The target, an ABM domain-containing protein from Sordariaceae (possibly a single domain of it), had this sequence: MPDEIPIPDNDQAPPEPETQTAKSSPSPSYAIPEGEFCVFGKVYARPQHASALARVYEETTRLAASEPGMIYYSISQEPEAEDTTTDDAGRGEGGGGGEKKRSRVFYFFEQYTGREAFEAHNRQPIIRKLLDEDKYIETVEDVVFTKPLKGVGSVGPAGK

The starting design, an 89-residue minibinder, had this one: SVEIKEEENRMKIKLELDGYDVTVKMRRVKEEELEDEDNEDAIWKITLIIMSKDGDYSTFFVGKAYVTSDDDKEIEEEVREFIKEEILN

The two are predicted to dock like this:
């Protein structure tokens, strides 16, 4: 059965311009596919800044609606854990506390028409500051770049 | 011209390479990552690289890239080599 579609593409070898080396070297664990792609990942906020990061992501979501080449942009925050085992009798918080703590864990799912749209998104001042400074994000983990399978029915935002 | 800022489990390195200003963010590897045979000697995991030159900015979310030393000089050398081989190539 394997003769369904061999994409026999090893014959495009002629060119070795100087752009060089790009000839299919095995990429590291980070490799953006050609053309349209999705990217997923997880972001941990610094403990004291989960709410602030959520507000930044509300703004970047609003800006994403007008970004060229942005097909889908969704930032989700884990539901608040019931981490107040709350038998705590009011001792835990040096002062500020009291209010519920939002989860520090955010997930992103984004879909772009191509690498250039992704890079333009990341060059926006709000994103550059977010990623370059150490203020809100503790770390970004589990980033995966994928190719949407051929098909239809992109999942739009659920609306409500 | 290398600047290293280290916290208990995180490190940020700023350096120049091939005309780029580079910021590298790393975190200390977790115990479960050492069970992966890909890099049993890892000490730091590179998570983010930001490169800029002449006002242009590129961001690289790095998946599995590890540094196997805890000495500042060796860390810098491994990071520079990674960038040259995997990003600038």

The site on the target comprised helical residues (P26, S27, Y30, F118, E119, N122, R123, R128, L131, D132), strand residues (E138 to E141, F145) and loop residues (R46, E133, D134, V143). All structures and outcomes described here were predicted computationally, and none came from an experiment.

The starting binder met this site mainly with its strands. Its K12 and K25 formed salt bridges with target D134, its R27 and K45 with E141, and its loop residue E7 with R46, while its R10 lay along E138. Binder L48 and I50 rested on target L131, Y57 on R123 and R128, T59 on N122, and F61 on V140 and V143. Each trial mutated the best design so far, called the reference, and was compared with it.

Trial 1 combined E7R, Y57R and F61V, which together were expected to hurt badly. The variant could not be placed on the target with confidence, so only the old contacts offered clues. Arginines now replaced a glutamate that had paired with target R46 and a tyrosine that had lain against R123 and R128, inviting repulsion in both places. Valine also offered less surface than phenylalanine to target V140 and V143. Any of these could have contributed.

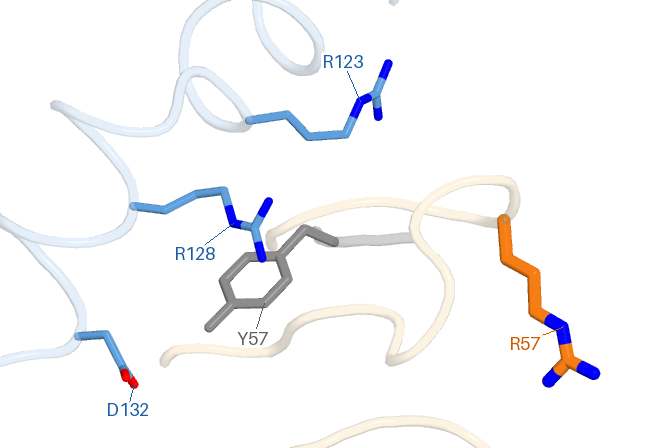
Y57R laid onto the earlier pose near target R123, R128 and D132, with the old side chain gray, the new one orange and target residues blue. Dashes in these pictures mark polar contacts in a single prediction; some don't hold up in repeat predictions, and the text doesn't count them.

Trial 2 made the single mutation T59V, in the fifth strand, and it was expected to enhance affinity greatly. Threonine had contacted target N122; valine kept that contact and also reached L131 as the binder settled into a new position. The two side chains have nearly the same shape, with a methyl in valine where threonine has a hydroxyl. That greasier surface probably suited the neighbouring leucine better. This variant became the reference.

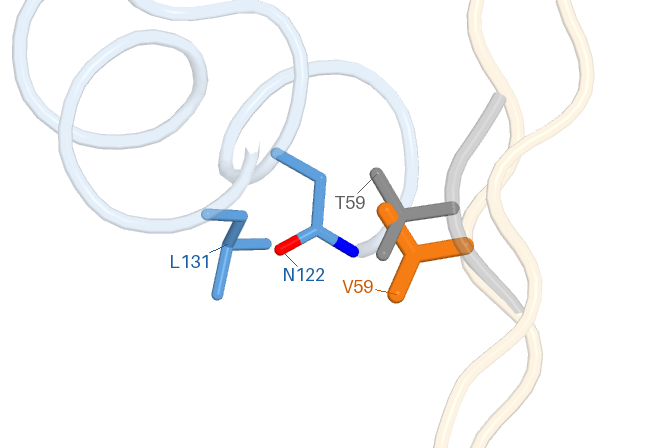
T59V with target N122 and L131.

In trial 3, S52D and E85K left the expected affinity essentially unchanged. S52, in the fourth strand, had made no lasting contact, whereas D52 formed a salt bridge with target R128. The binder moved, and its D56 paired with target R123. Position 85, in the second helix, had no stable partner before or after. Exposed salt bridges often gain little over contact with water, which may explain the flat result. Neither mutation was kept.

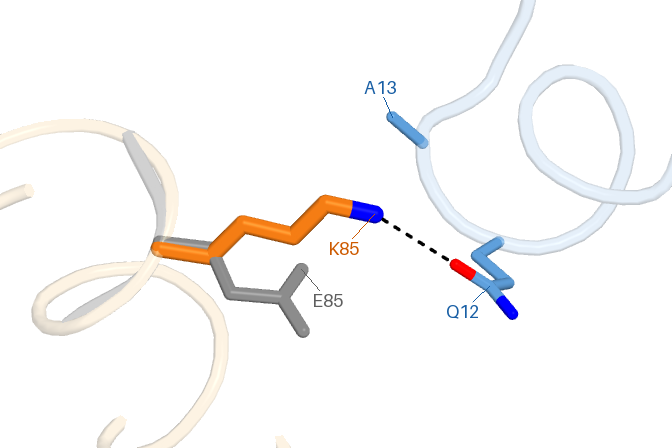
E85K near target Q12 and A13, with the old binder laid onto the new pose.

Trial 4 paired F60M with I87T and was expected to hurt. F60, in the fifth strand, had leaned on target Y30, and methionine did not hold that contact. The binder shifted, and its R10 lost a hydrogen bond to the backbone of target I137. Losing the aromatic pairing was a plausible cause, but I87T, which had no stable target contact, might also have disturbed the binder's second helix. The reference stood.

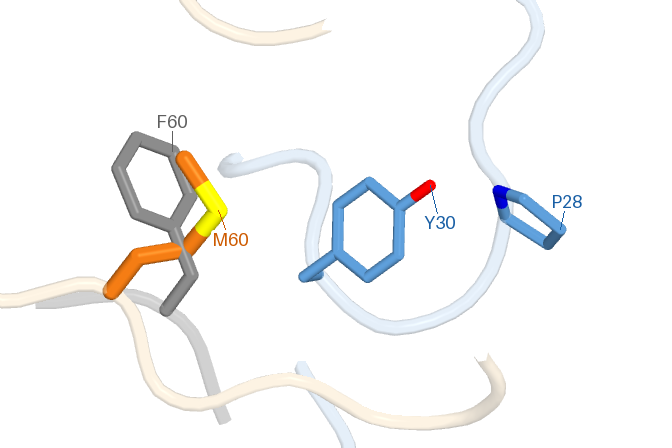
F60M with target P28 and Y30.

Trial 5 introduced L34I, I50D and V62L, a set expected to reduce affinity. Position 34, in the first helix, stayed out of the interface, and the loop residue at 62 met target Y30 as either valine or leucine. In the fourth strand, I50 had covered target L131; aspartate instead bridged to R128 and sat close to the like-charged D132. In the altered pose, binder Y57 lost its N122 contact and its hydrogen bond to D132, and R10 lost its bond to I137. The new salt bridge apparently did not repay these losses, and the set was dropped.

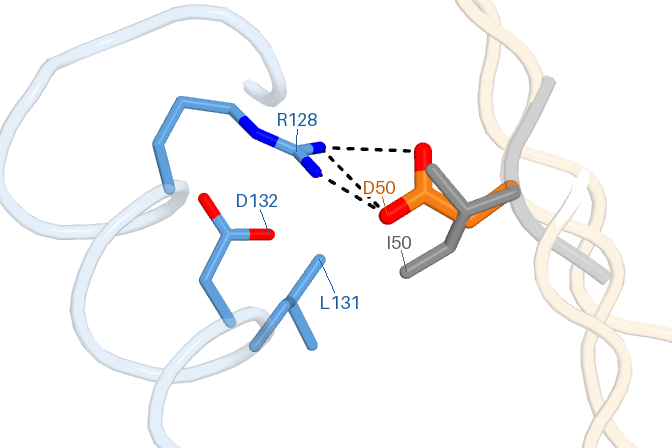
I50D with target R128, L131 and D132.

For trial 6 the mutations were I50S, F60I and K64R, and these were expected to hurt. Serine exchanged the contact with target L131 for a hydrogen bond to D132. I60 still met target Y30, and R64, in a loop, only grazed E18. The binder moved, giving its K25 new contacts with target D132 and the E133 backbone. Uncovering L131 was a likely cost, though it could not be separated from the other mutations. None was retained.

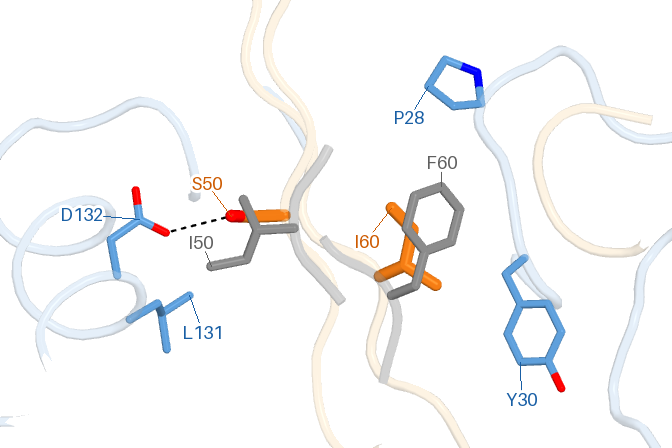
F60I and I50S with target P28, Y30, L131 and D132.

Trial 7 tested R10A, K25L and L48F. A large loss of affinity was expected, and no reliable binding position emerged. In the reference, R10 in the second strand and K25 in the third both paired with target D134 and donated hydrogen bonds to the target backbone, R10 at I137 and E138 and K25 at L131. Neither alanine nor leucine can do that with its side chain. L48 had only brushed L131, and a larger ring might have crowded it. The reference was unchanged.

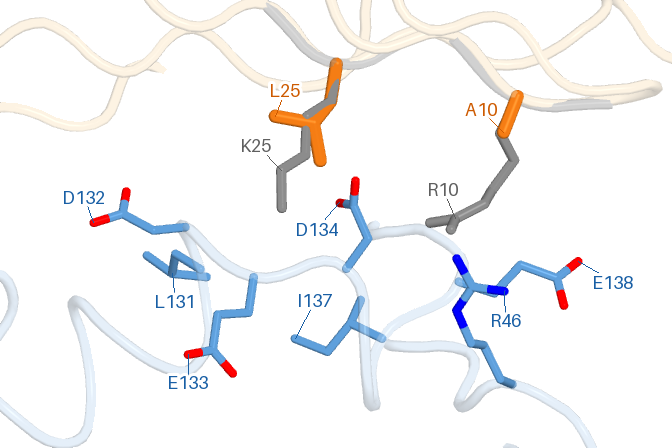
R10A and K25L laid onto the earlier pose, with target R46, L131 to D134, I137 and E138.

R10L, I50K and Y57D made up trial 8 and were expected to hurt severely. The predicted placement was too uncertain to read. Leucine removed the polar contacts of R10, and lysine put a charge where I50 had covered target L131. Aspartate replaced a ring that had spanned target N122, R123, R128 and D132 and hydrogen-bonded to D132. The blame could not be divided, and the variant was discarded.

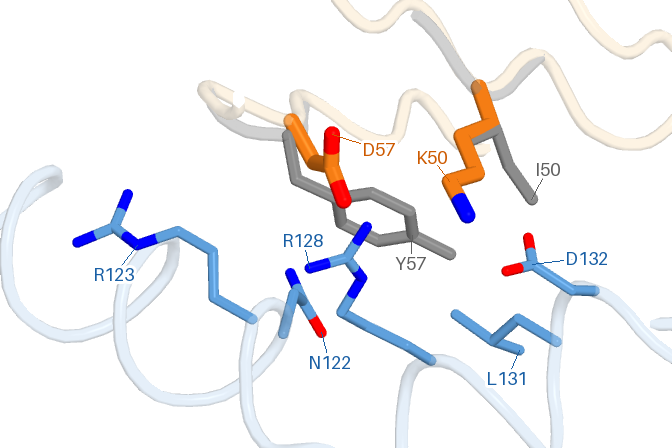
Y57D and I50K laid onto the earlier pose, with target N122, R123, R128, L131 and D132.

Trial 9 tested I50N alone, which was expected to reduce affinity sharply. Where isoleucine had sat firmly against target L131, asparagine hardly reached it, and the binder was displaced. Asparagine is of similar size but polar, and is less at home in a strand. This isolated mutation suggested that position 50 needed a hydrophobic side chain, consistent with the results for aspartate, serine and lysine there. I50 stayed.

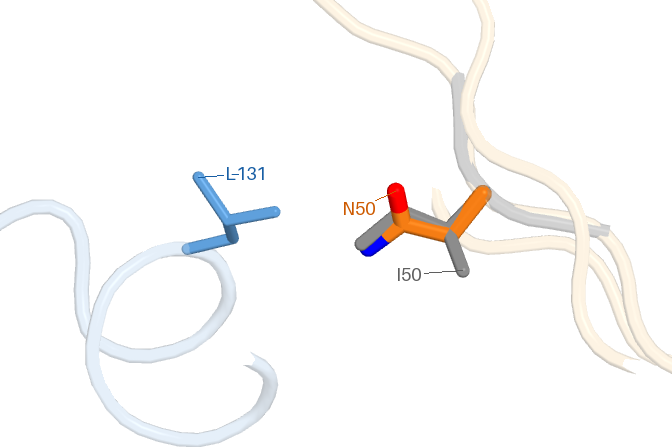
I50N near target L131, with the old binder laid onto the new pose.

In trial 10, R27K, V62R and L88E were together expected to hurt greatly. No trustworthy arrangement of the complex was found. R27, in the third strand, had both lain against target E141 and formed a salt bridge with it; lysine retains the charge but lacks the broad guanidinium group. V62R placed a long, charged side chain beside target Y30. L88 had no stable target contact, so a glutamate there might have acted through the binder's fold. All were set aside.

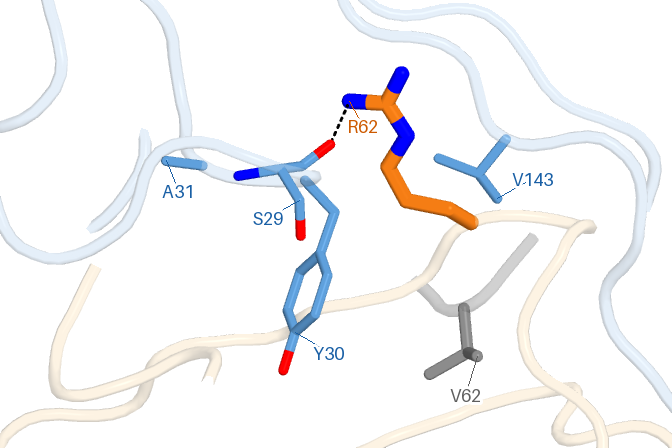
V62R with target S29, Y30, A31 and V143.

Trial 11, V62P alone, was expected to make little difference. Proline met target Y30 as valine had. With a shift of the binder, its K25 gained a hydrogen bond to the E133 backbone, while its Y57 no longer lay against D132 and its F61 left F118. The loop seemed to tolerate proline, with gains and losses roughly cancelling, and the reference did not change.

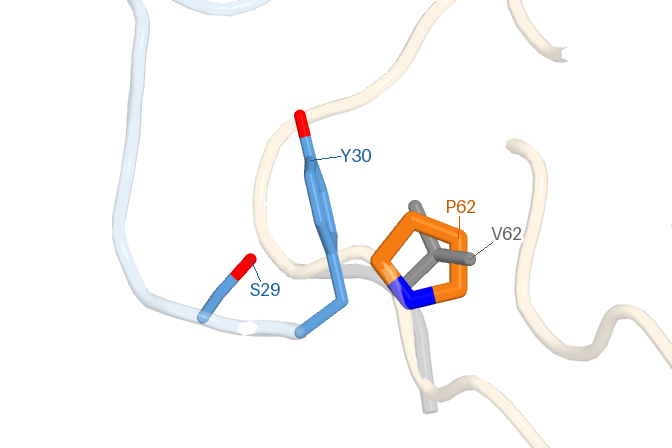
V62P near target S29 and Y30, with the old binder laid onto the new pose.

Trial 12 brought T47S, F60T and F61A, for which a steep fall in affinity was expected. T47, in the fourth strand, had skimmed target T139 to E141, and serine gained a hydrogen bond to the V140 backbone. However, T60 scarcely reached target Y30, and A61 kept only V143 of the F118, V140 and V143 patch that phenylalanine had covered. In the new pose, binder L48 met V140 and R10 lost its bridge to D134. Removing both aromatic rings probably cost more than the new contacts supplied, and the variant was not kept.

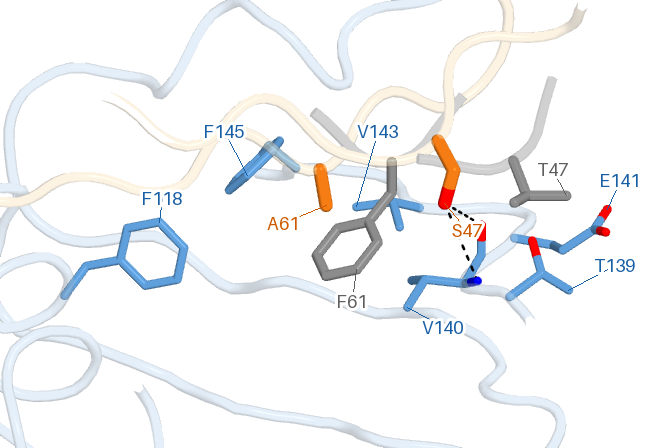
F61A and T47S with target F118, T139, V140, E141, V143 and F145.

Trial 13 combined R10L with S58K and was expected to help. Leucine kept the contact with target E138 but gave up arginine's salt bridge and backbone hydrogen bonds. It also removed a positive charge from beside target R46, which may have compensated. K58, in the fifth strand, touched target E119 only lightly, as serine had, although its charge was complementary. The binder shifted and its R27 gained contact with T139. Neither mutation could be credited alone, but R10L evidently need not be harmful, which pointed toward its companions in trial 8. This pair entered the reference.

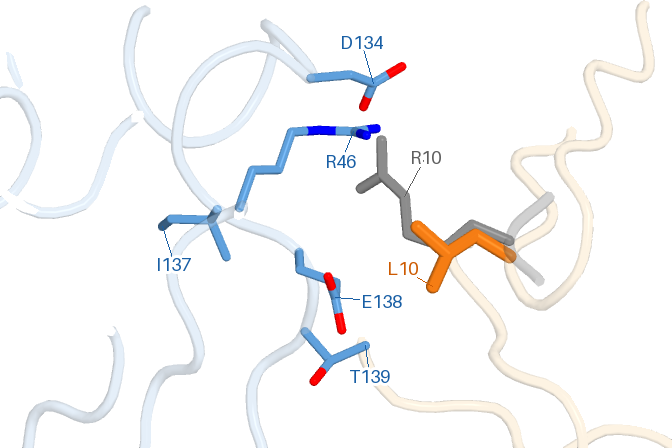
R10L with target R46, D134, I137, E138 and T139.

Trial 14 made T23I, V62P and G63P, and was expected to enhance affinity. In the third strand, T23 had lacked a stable partner, whereas isoleucine lay against target D132. Position 62 now had no lasting contact as either residue, and P63 just brushed target P26, so any benefit from the prolines may have come from stiffening the loop. Binder K5 gained a salt bridge to D134, and K12 and K25 gained hydrogen bonds to the backbone of D132 and E133, respectively. Binder K45 lost E141, and F61 lost F118. All three mutations were carried forward, their separate contributions unresolved.

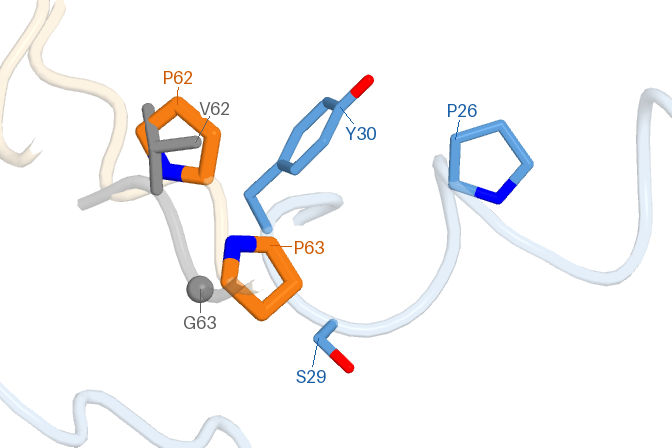
G63P and V62P with target P26, S29 and Y30.

With S52D and E86H, trial 15 was expected neither to help nor to hurt. D52 again created a salt bridge to target R128. In the second helix, E86 had grazed target P26, S27 and Y30, and histidine made fuller contact with Y30 as the binder moved. These added contacts did not explain the unchanged outcome, and the reference was retained.

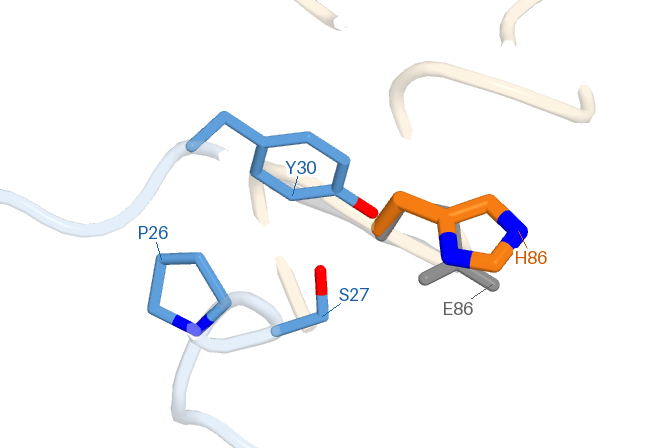
E86H with target P26, S27 and Y30.

Trial 16 tested E7R by itself, and the mutation was expected to reduce affinity. Glutamate had formed a salt bridge with target R46, while arginine found no stable partner. The binder shifted: its E86 met Y30, but its K5 lost D134 and its K58 lost contact with E119. The charge reversal most likely removed a useful anchor, which may also have been part of the problem in trial 1. E7 was kept.

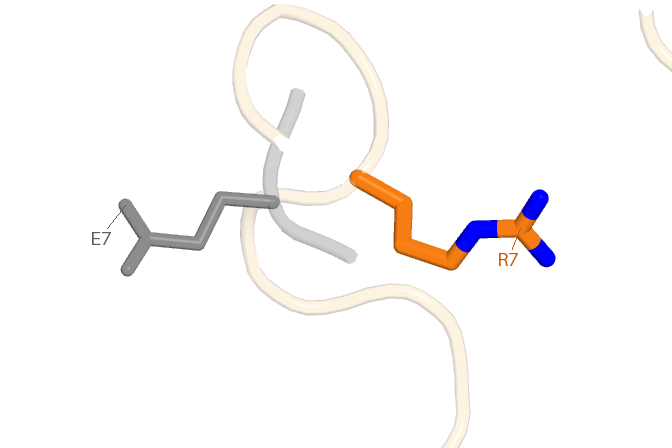
E7R, with the old binder laid onto the new pose and no target residue close enough to draw.

The best design overall came from trial 14 and carried R10L, T23I, S58K, T59V, V62P and G63P. It had a confidently predicted interface and was expected to bind far more strongly than the starting design.

Its sequence was: SVEIKEEENLMKIKLELDGYDVIVKMRRVKEEELEDEDNEDAIWKITLIIMSKDGDYKVFFPPKAYVTSDDDKEIEEEVREFIKEEILN

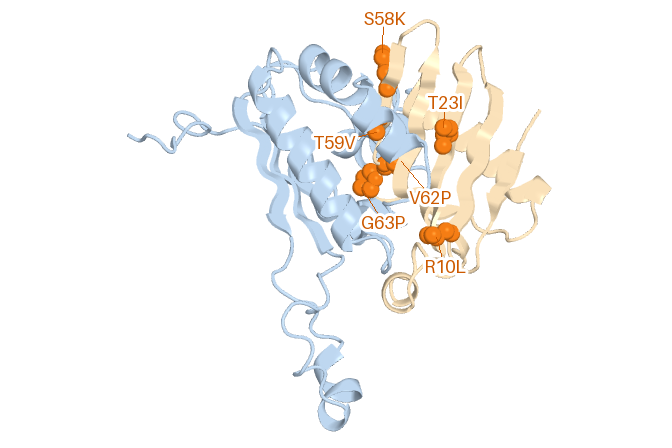
The whole final complex, with the target pale blue, the binder pale orange and side chains that differ from the start as orange spheres.

For this target, the predictions favored hydrophobic side chains around L131, supplied by binder I50 and V59, and an acid at binder position 7 facing target R46. Single mutations supported these choices. Less directly, the predictions favored large aromatic residues at binder position 57, across target N122, R123, R128 and D132, and at 61, over V140 and V143, along with keeping F60. The acidic parts of the site were met by basic residues: binder K5, K12 and K25 at target D134, R27 at E141, and K58 near E119. Binder L10, I23 and the loop prolines were favored only as parts of combinations.

The predictions argued against polar or charged residues at binder position 50, a positive charge at 7, and shrinking 60 and 61 together. An added salt bridge to target R128 brought no expected gain in any combination tried, and polar contacts gained elsewhere did not make up for lost hydrophobic cover.